Designing a minibinder against an ESAT-6-like protein from Bacillota

Target sequence: MASIKVNSKVMRDKANSLKTIANSIRTFTEEMNKEINSLRSSWEGQAAEVAVKKFGQLSNNFKEKFDTINQYSKFLENAAEQWDRTNQETIQAAENQR

Starting binder sequence: SESKFSKLIKEIIPEVKDLKEEAKENGQDEQVADLSELITEIEGESFDDFDDGAEVLFGPLREGLKKSKDPDFKKILKRLRKRLSKLQGIIS

Folding the sequences together gives this model.
């Protein structure tokens, strides 16, 4: 059986790259929420209040996006693992047929 | 000008399609269906709503930095602006 050019290492590398992007979004969201709360405690006037409200709205969008990208990463990792398991089972079956 | 996310997706799509074809040749119907769904989801993914939301924030950030005389408040705004710009480059 000829295998087309599946490479589980490449798939895992891409999954790791997606995970890195998701982690960057998560970290920015967490840091922005902390700073937004700090701005609320400072009470600096109208422009600050508008910015705090808009950051809050955008923060929910950020959370949605990092969750989605992280799901893509997990899917790719699982797909690479499934391919490796199938390949290992094929190797084991061939070895058992002496 | 193309984001890191967009470049990465362009690299991932061919790899997932190759894996789908291998699963099809191996008779792995459940995995074929799962990979088909992933391809559809990734191809439909858009950050346009995020990019529009981020652009709305740059105005208030600029105004706050212009009007404020509190250096601690300005430092926070500068950090938020910098973080938002970096995130925009990653995903938009």

Nothing here rests on binding measurements; every structure and every effect was predicted by computation.

1. The first variant changed binder glycine 53 to glutamine and arginine 83 to tyrosine, and predicted binding was stronger than for the starting design. Gln53 packed against target Leu58, which glycine had only grazed. Tyr83 gave up arginine's salt bridges to target Glu31 and Glu35, but lay against Phe28, Glu31 and Met32. Better nonpolar packing may have outweighed the lost charge pairs, although neither replacement was tested alone. This variant became the reference, the design to beat.

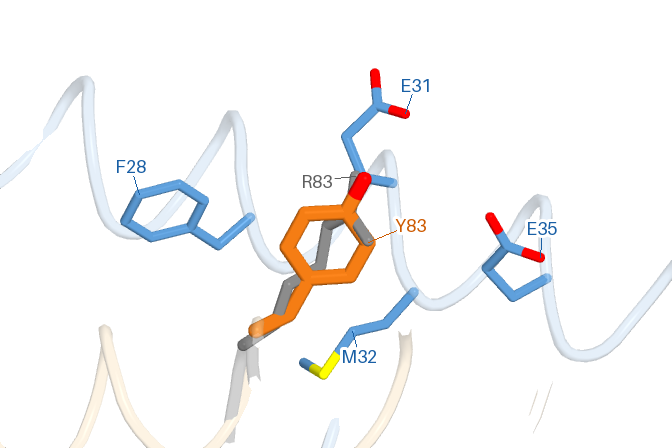
Arginine 83 to tyrosine, with the old side chain in gray, the new one in orange, and target Phe28, Glu31, Met32 and Glu35 in blue. Throughout, dashed lines are the polar contacts of just the one model drawn; the text follows the consensus of the predictions, so the two can differ.

2. Changing glutamate 41 to leucine, valine 56 to glutamate and leucine 87 to methionine was predicted to strengthen binding. Leu41 preserved both the packing and the backbone hydrogen bond with target Tyr72. Glu56 rested on target Lys54, as valine had, and added a salt bridge to it. The flexible Met87 stayed against target Ile25, Phe28 and Phe62 but lost Met32. The credit could not be divided, and all three replacements entered the reference.

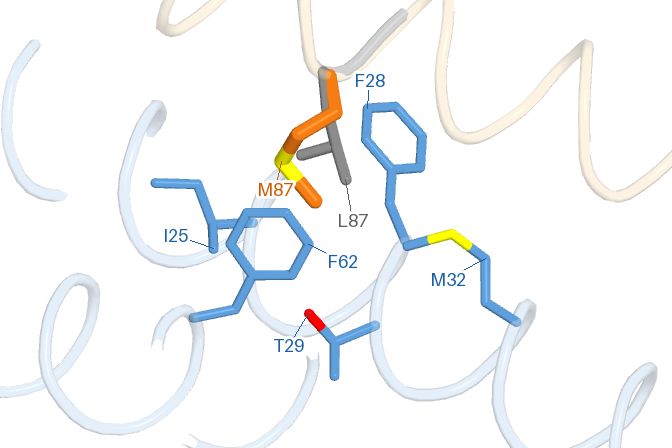
Leucine 87 to methionine, beside target Ile25, Phe28, Thr29, Met32 and Phe62.

3. Shortening glutamate 56 to aspartate left predicted binding about the same. Asp56 still packed on target Lys54 but no longer formed the salt bridge, while binder Pro60 gained contact with that lysine. The charge pair therefore seemed dispensable, and the reference kept Glu56.

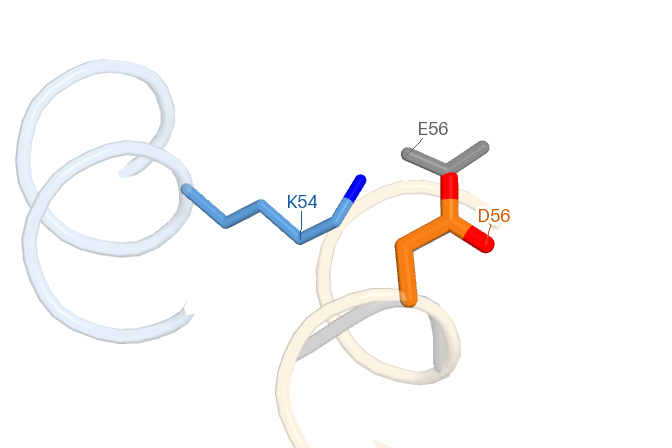
Glutamate 56 to aspartate, next to target Lys54.

4. For phenylalanine 5 to leucine, the predicted effect was positive. Both side chains, in the binder's first helix, packed against target Ile21 and Ile69. Elsewhere, binder Phe47 gained target Asn61 and Phe62, Leu84 also reached Phe62, and Phe50 lost Leu58. The smaller side chain may have let the binder settle more comfortably. Leu5 was carried forward into the reference.

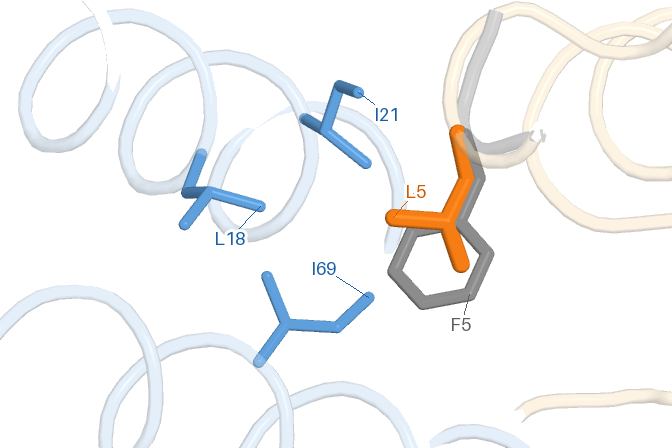
Phenylalanine 5 to leucine, among target Leu18, Ile21 and Ile69.

5. With proline 60 to tryptophan, in the third helix, predicted binding was much weaker. Proline had sat against target Val50 and Ala51; tryptophan kept Ala51 and exchanged Val50 for Phe55. Distant contacts shifted too, with binder Glu15 leaving target Val10 and Asp34 leaving Phe75. The large ring probably could not fit without displacing the binder. Pro60 stayed.

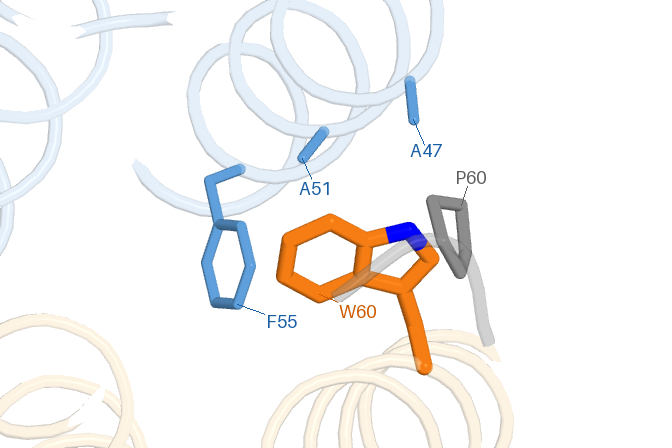
Proline 60 to tryptophan, with the old binder laid onto the new pose, near target Ala47, Ala51 and Phe55.

6. Replacing phenylalanine 73 with glutamate had a large negative predicted effect. The ring, in the fourth helix, had covered target Leu39 and Trp43. Glutamate still touched Trp43 and hydrogen-bonded to its backbone, but lost Leu39. A charged group was probably a poor substitute on this hydrophobic patch, and the reference was unchanged.

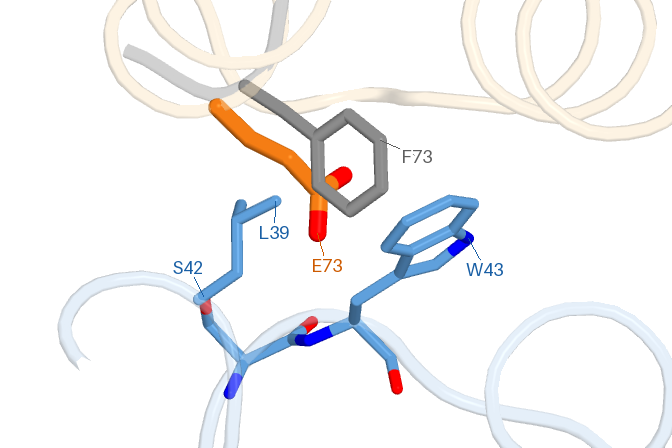
Phenylalanine 73 to glutamate, facing target Leu39, Ser42 and Trp43.

7. Lysine 86 to leucine was predicted to weaken binding sharply. Either side chain packed on target Phe28, so the local contacts did not explain the result. Farther away, binder Glu45 lost its salt bridge to target Lys65 and its hydrogen bond to Tyr72, while new polar contacts appeared elsewhere, suggesting a broader rearrangement. The reference retained lysine.

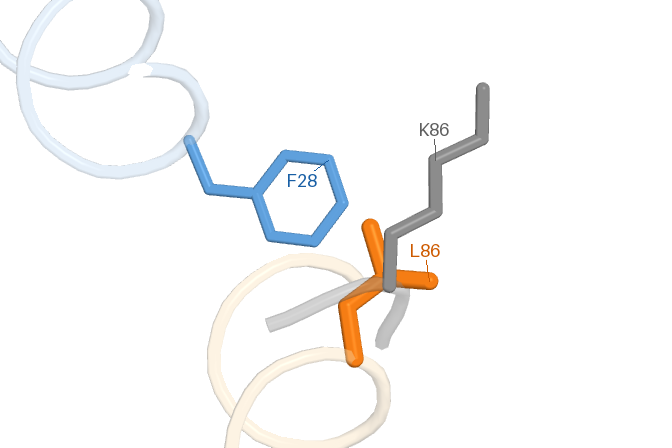
Lysine 86 to leucine, beside target Phe28.

8. When proline 60 was changed to isoleucine, predicted binding was weaker. Ile60 touched target Ala51 but not Val50, and neighboring binder Leu61 lost its contact with Ala51. Isoleucine cost less than tryptophan had, yet both results suggested that the compact proline ring suited this spot. It was kept.

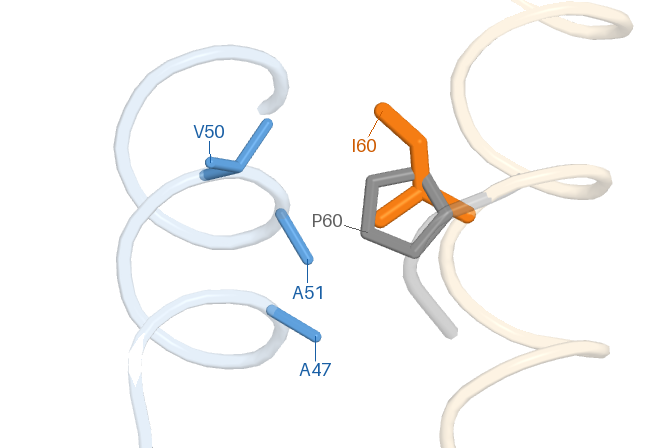
Proline 60 to isoleucine, near target Ala47, Val50 and Ala51.

9. Two loop replacements, glutamine 28 to asparagine and glutamate 45 to threonine, had a negative predicted effect. Binder residue 28 only brushed target Thr86 in either form. Thr45 kept the hydrogen bond to target Tyr72, but lost the packing on Tyr72 and Lys65 and the salt bridge to Lys65. Binder Ser46 also lost its backbone hydrogen bond to that lysine. The short, neutral threonine was the likelier cause, though it was not isolated. Neither replacement was adopted.

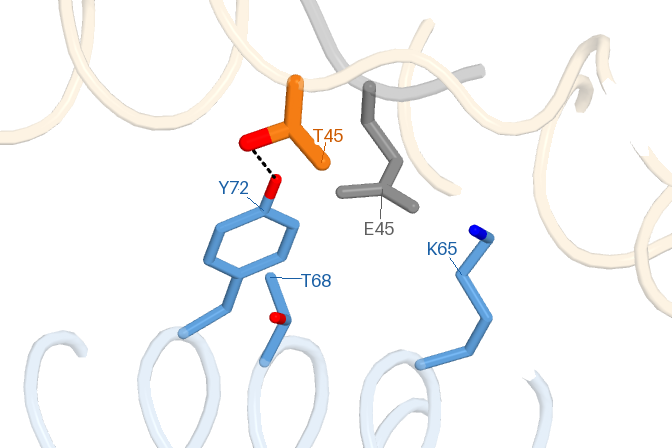
Glutamate 45 to threonine, with target Lys65, Thr68 and Tyr72.

10. Glutamate 15 to leucine made little difference to predicted binding. Leucine maintained the contact with target Val10 and added one with Lys14. Extra hydrophobic surface at this point on the first helix apparently offered no advantage, so the reference stood.

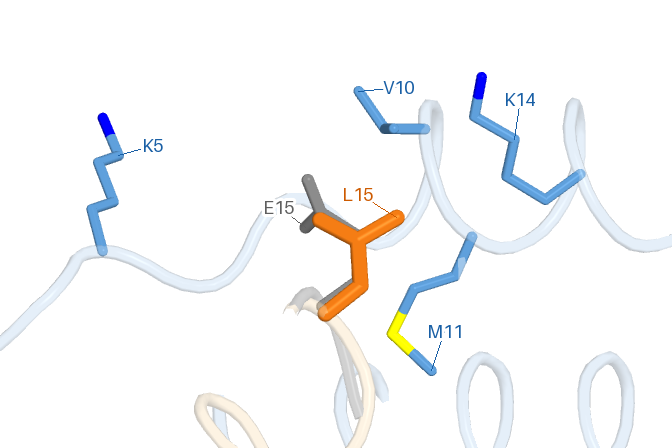
Glutamate 15 to leucine, near target Lys5, Val10, Met11 and Lys14.

11. The next variant combined asparagine 26 to glutamine, glutamine 28 to asparagine and isoleucine 91 to phenylalanine, and its predicted effect was neutral. Gln26 came to graze target Thr86, while Asn28 had no lasting partner. Phe91 met the same target residues as isoleucine: Ile25, Phe62 and Lys65. The binder's C-terminal end thus seemed to have room for a ring, but none of these replacements was kept.

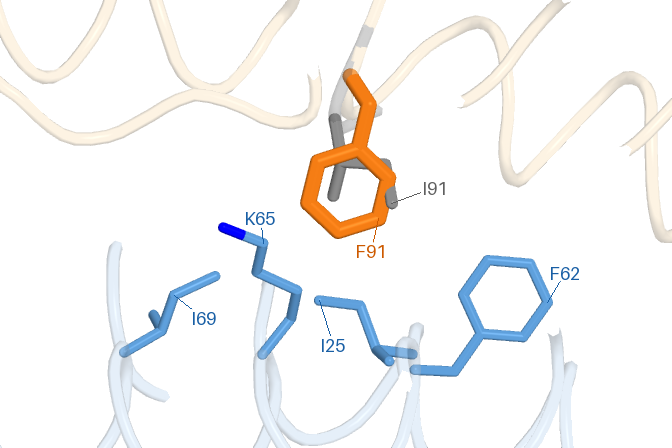
Isoleucine 91 to phenylalanine, among target Ile25, Phe62, Lys65 and Ile69.

12. Predicted binding was also essentially unchanged by glutamate 11 to glutamine, glutamate 15 to tryptophan and phenylalanine 47 to tyrosine. Gln11 formed a hydrogen bond to target Lys14 in place of a salt bridge. Trp15 added target Met11 to the existing Val10 contact, and Tyr47 added Lys65 to Asn61 and Phe62. Small gains and losses may have canceled, and the reference remained as it was.

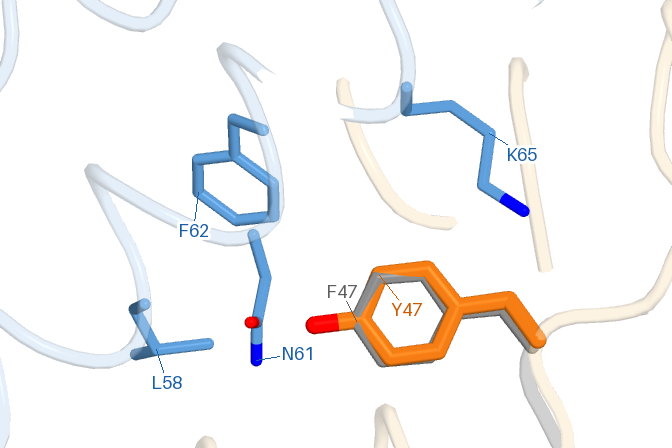
Phenylalanine 47 to tyrosine, with target Leu58, Asn61, Phe62 and Lys65.

13. Together, glutamate 22 to aspartate, leucine 77 to proline and arginine 79 to lysine were predicted to weaken binding greatly. Asp22 left target Val6 for Trp83 and Lys5, forming a salt bridge with the latter, while binder Leu19 lost Ala79 and Trp83. Lys79 preserved arginine's salt bridge to target Glu35. Leu77 had scarcely touched target Leu39, and Pro77 made no stable contact. Because proline lacks the amide hydrogen that helices rely on, distortion of the fourth helix was a plausible but unproven cause. The variant was discarded.

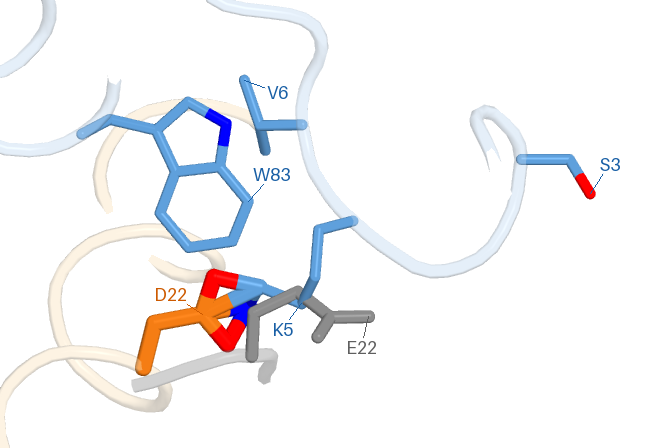
Glutamate 22 to aspartate, near target Ser3, Lys5, Val6 and Trp83.

14. For lysine 4 to proline, aspartate 18 to lysine and phenylalanine 73 to glutamate, predicted binding was far weaker. Binder residue 4 remained at the fringe of target Ile21. Lys18 largely lost aspartate's contact with target Lys5, perhaps through repulsion between like charges. Glu73 no longer packed on target Trp43 and hardly reached Leu39. That replacement had been very costly by itself in variant 6, so it might have sufficed here. None of the three was retained.

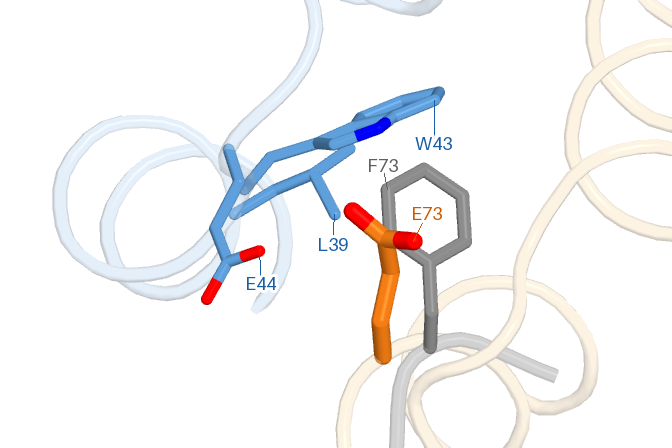
Phenylalanine 73 to glutamate, beside target Leu39, Trp43 and Glu44.

15. The predicted effect of glycine 64 to tyrosine was strongly negative. Glycine, in the third helix, had only skimmed target Trp43, whereas tyrosine packed on it and hydrogen-bonded to the backbone of Glu44. However, binder Leu19 and Glu22 both lost target Val6. Making room for the ring may have shifted the binder, at a cost the new contacts could not repay. Gly64 stayed.

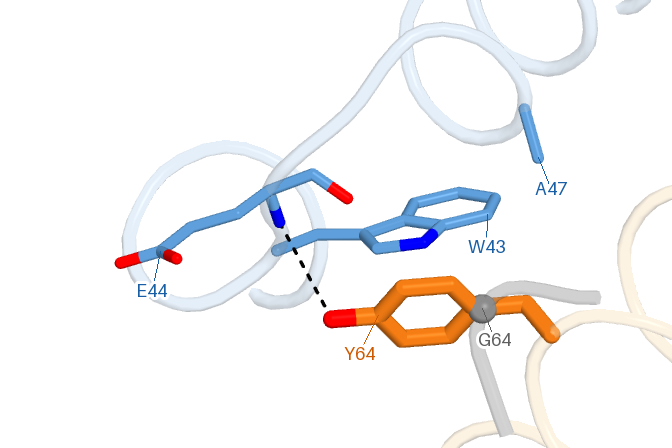
Glycine 64 to tyrosine, next to target Trp43, Glu44 and Ala47.

16. Phenylalanine 50 to valine with aspartate 72 to arginine was predicted to weaken binding. Val50 kept target Phe62 and gained Lys65, and Arg72 reached target Leu39, where aspartate had made no regular contact. Meanwhile, binder Glu15 lost target Val10 and Asp34 lost Phe75. Valine may have covered Phe62 less well than a ring, but the two replacements could not be separated. The reference was retained.

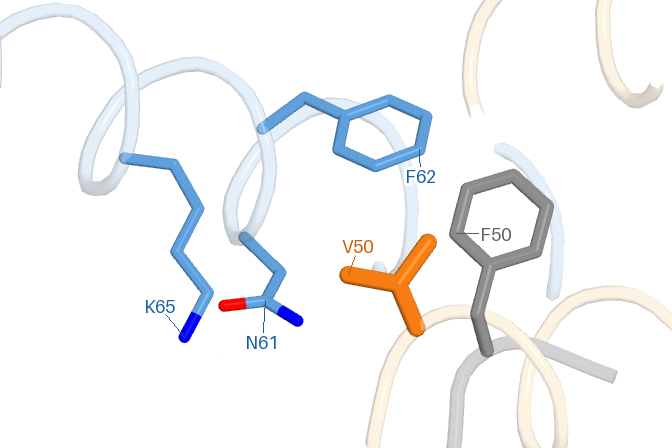
Phenylalanine 50 to valine, near target Asn61, Phe62 and Lys65.

17. On its own, phenylalanine 47 to tyrosine left predicted binding much as it was. As in variant 12, tyrosine added target Lys65 to the contacts with Asn61 and Phe62. The binder's loop seemed to accept either aromatic ring, and Phe47 remained in the reference.

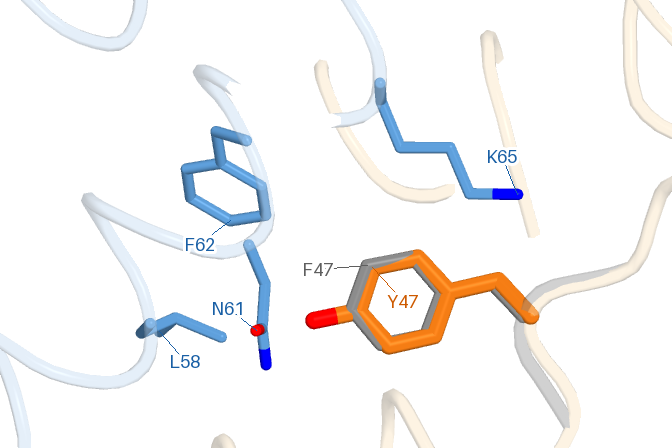
Phenylalanine 47 to tyrosine, beside target Leu58, Asn61, Phe62 and Lys65.

The best design overall was variant 4, which carried Leu5, Leu41, Gln53, Glu56, Tyr83 and Met87. Its predicted binding was much stronger than that of the starting design, and its interface was modeled with confidence.

Final binder sequence: SESKLSKLIKEIIPEVKDLKEEAKENGQDEQVADLSELITLIEGESFDDFDDQAEELFGPLREGLKKSKDPDFKKILKRLRKYLSKMQGIIS

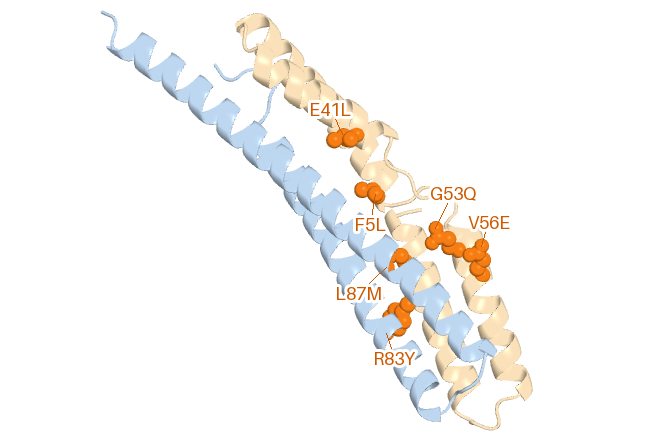
The final complex, with the target in pale blue, the binder in pale orange and the side chains that differ from the start as orange spheres.

For this target, the predictions favored well-fitted hydrophobic side chains along its helices. In the binder's first helix, Leu5 covered target Ile21 and Ile69, Leu8 and Ile12 met Leu18, and Leu19 lay against Val6, Met11, Ala79 and Trp83. Binder Leu38, Leu41 and Ile42 covered target Phe75 and Tyr72, while aromatic rings at 47 and 50 met Phe62. In the fourth helix, Phe73 sat on target Leu39 and Trp43, and Tyr83 and Met87 shared Phe28.

Among the binder's polar positions, the predictions favored keeping Lys86 and probably Glu45, which linked target Lys65 and Tyr72, whereas positions 11, 15 and 56 tolerated change. They favored compact Pro60 and Gly64 over bulkier residues, and argued against a negative charge at 73 and, less certainly, a proline within the fourth helix. Added contacts alone often brought no predicted gain, so the modeled preference was for side chains that fitted their site without disturbing the rest of the interface.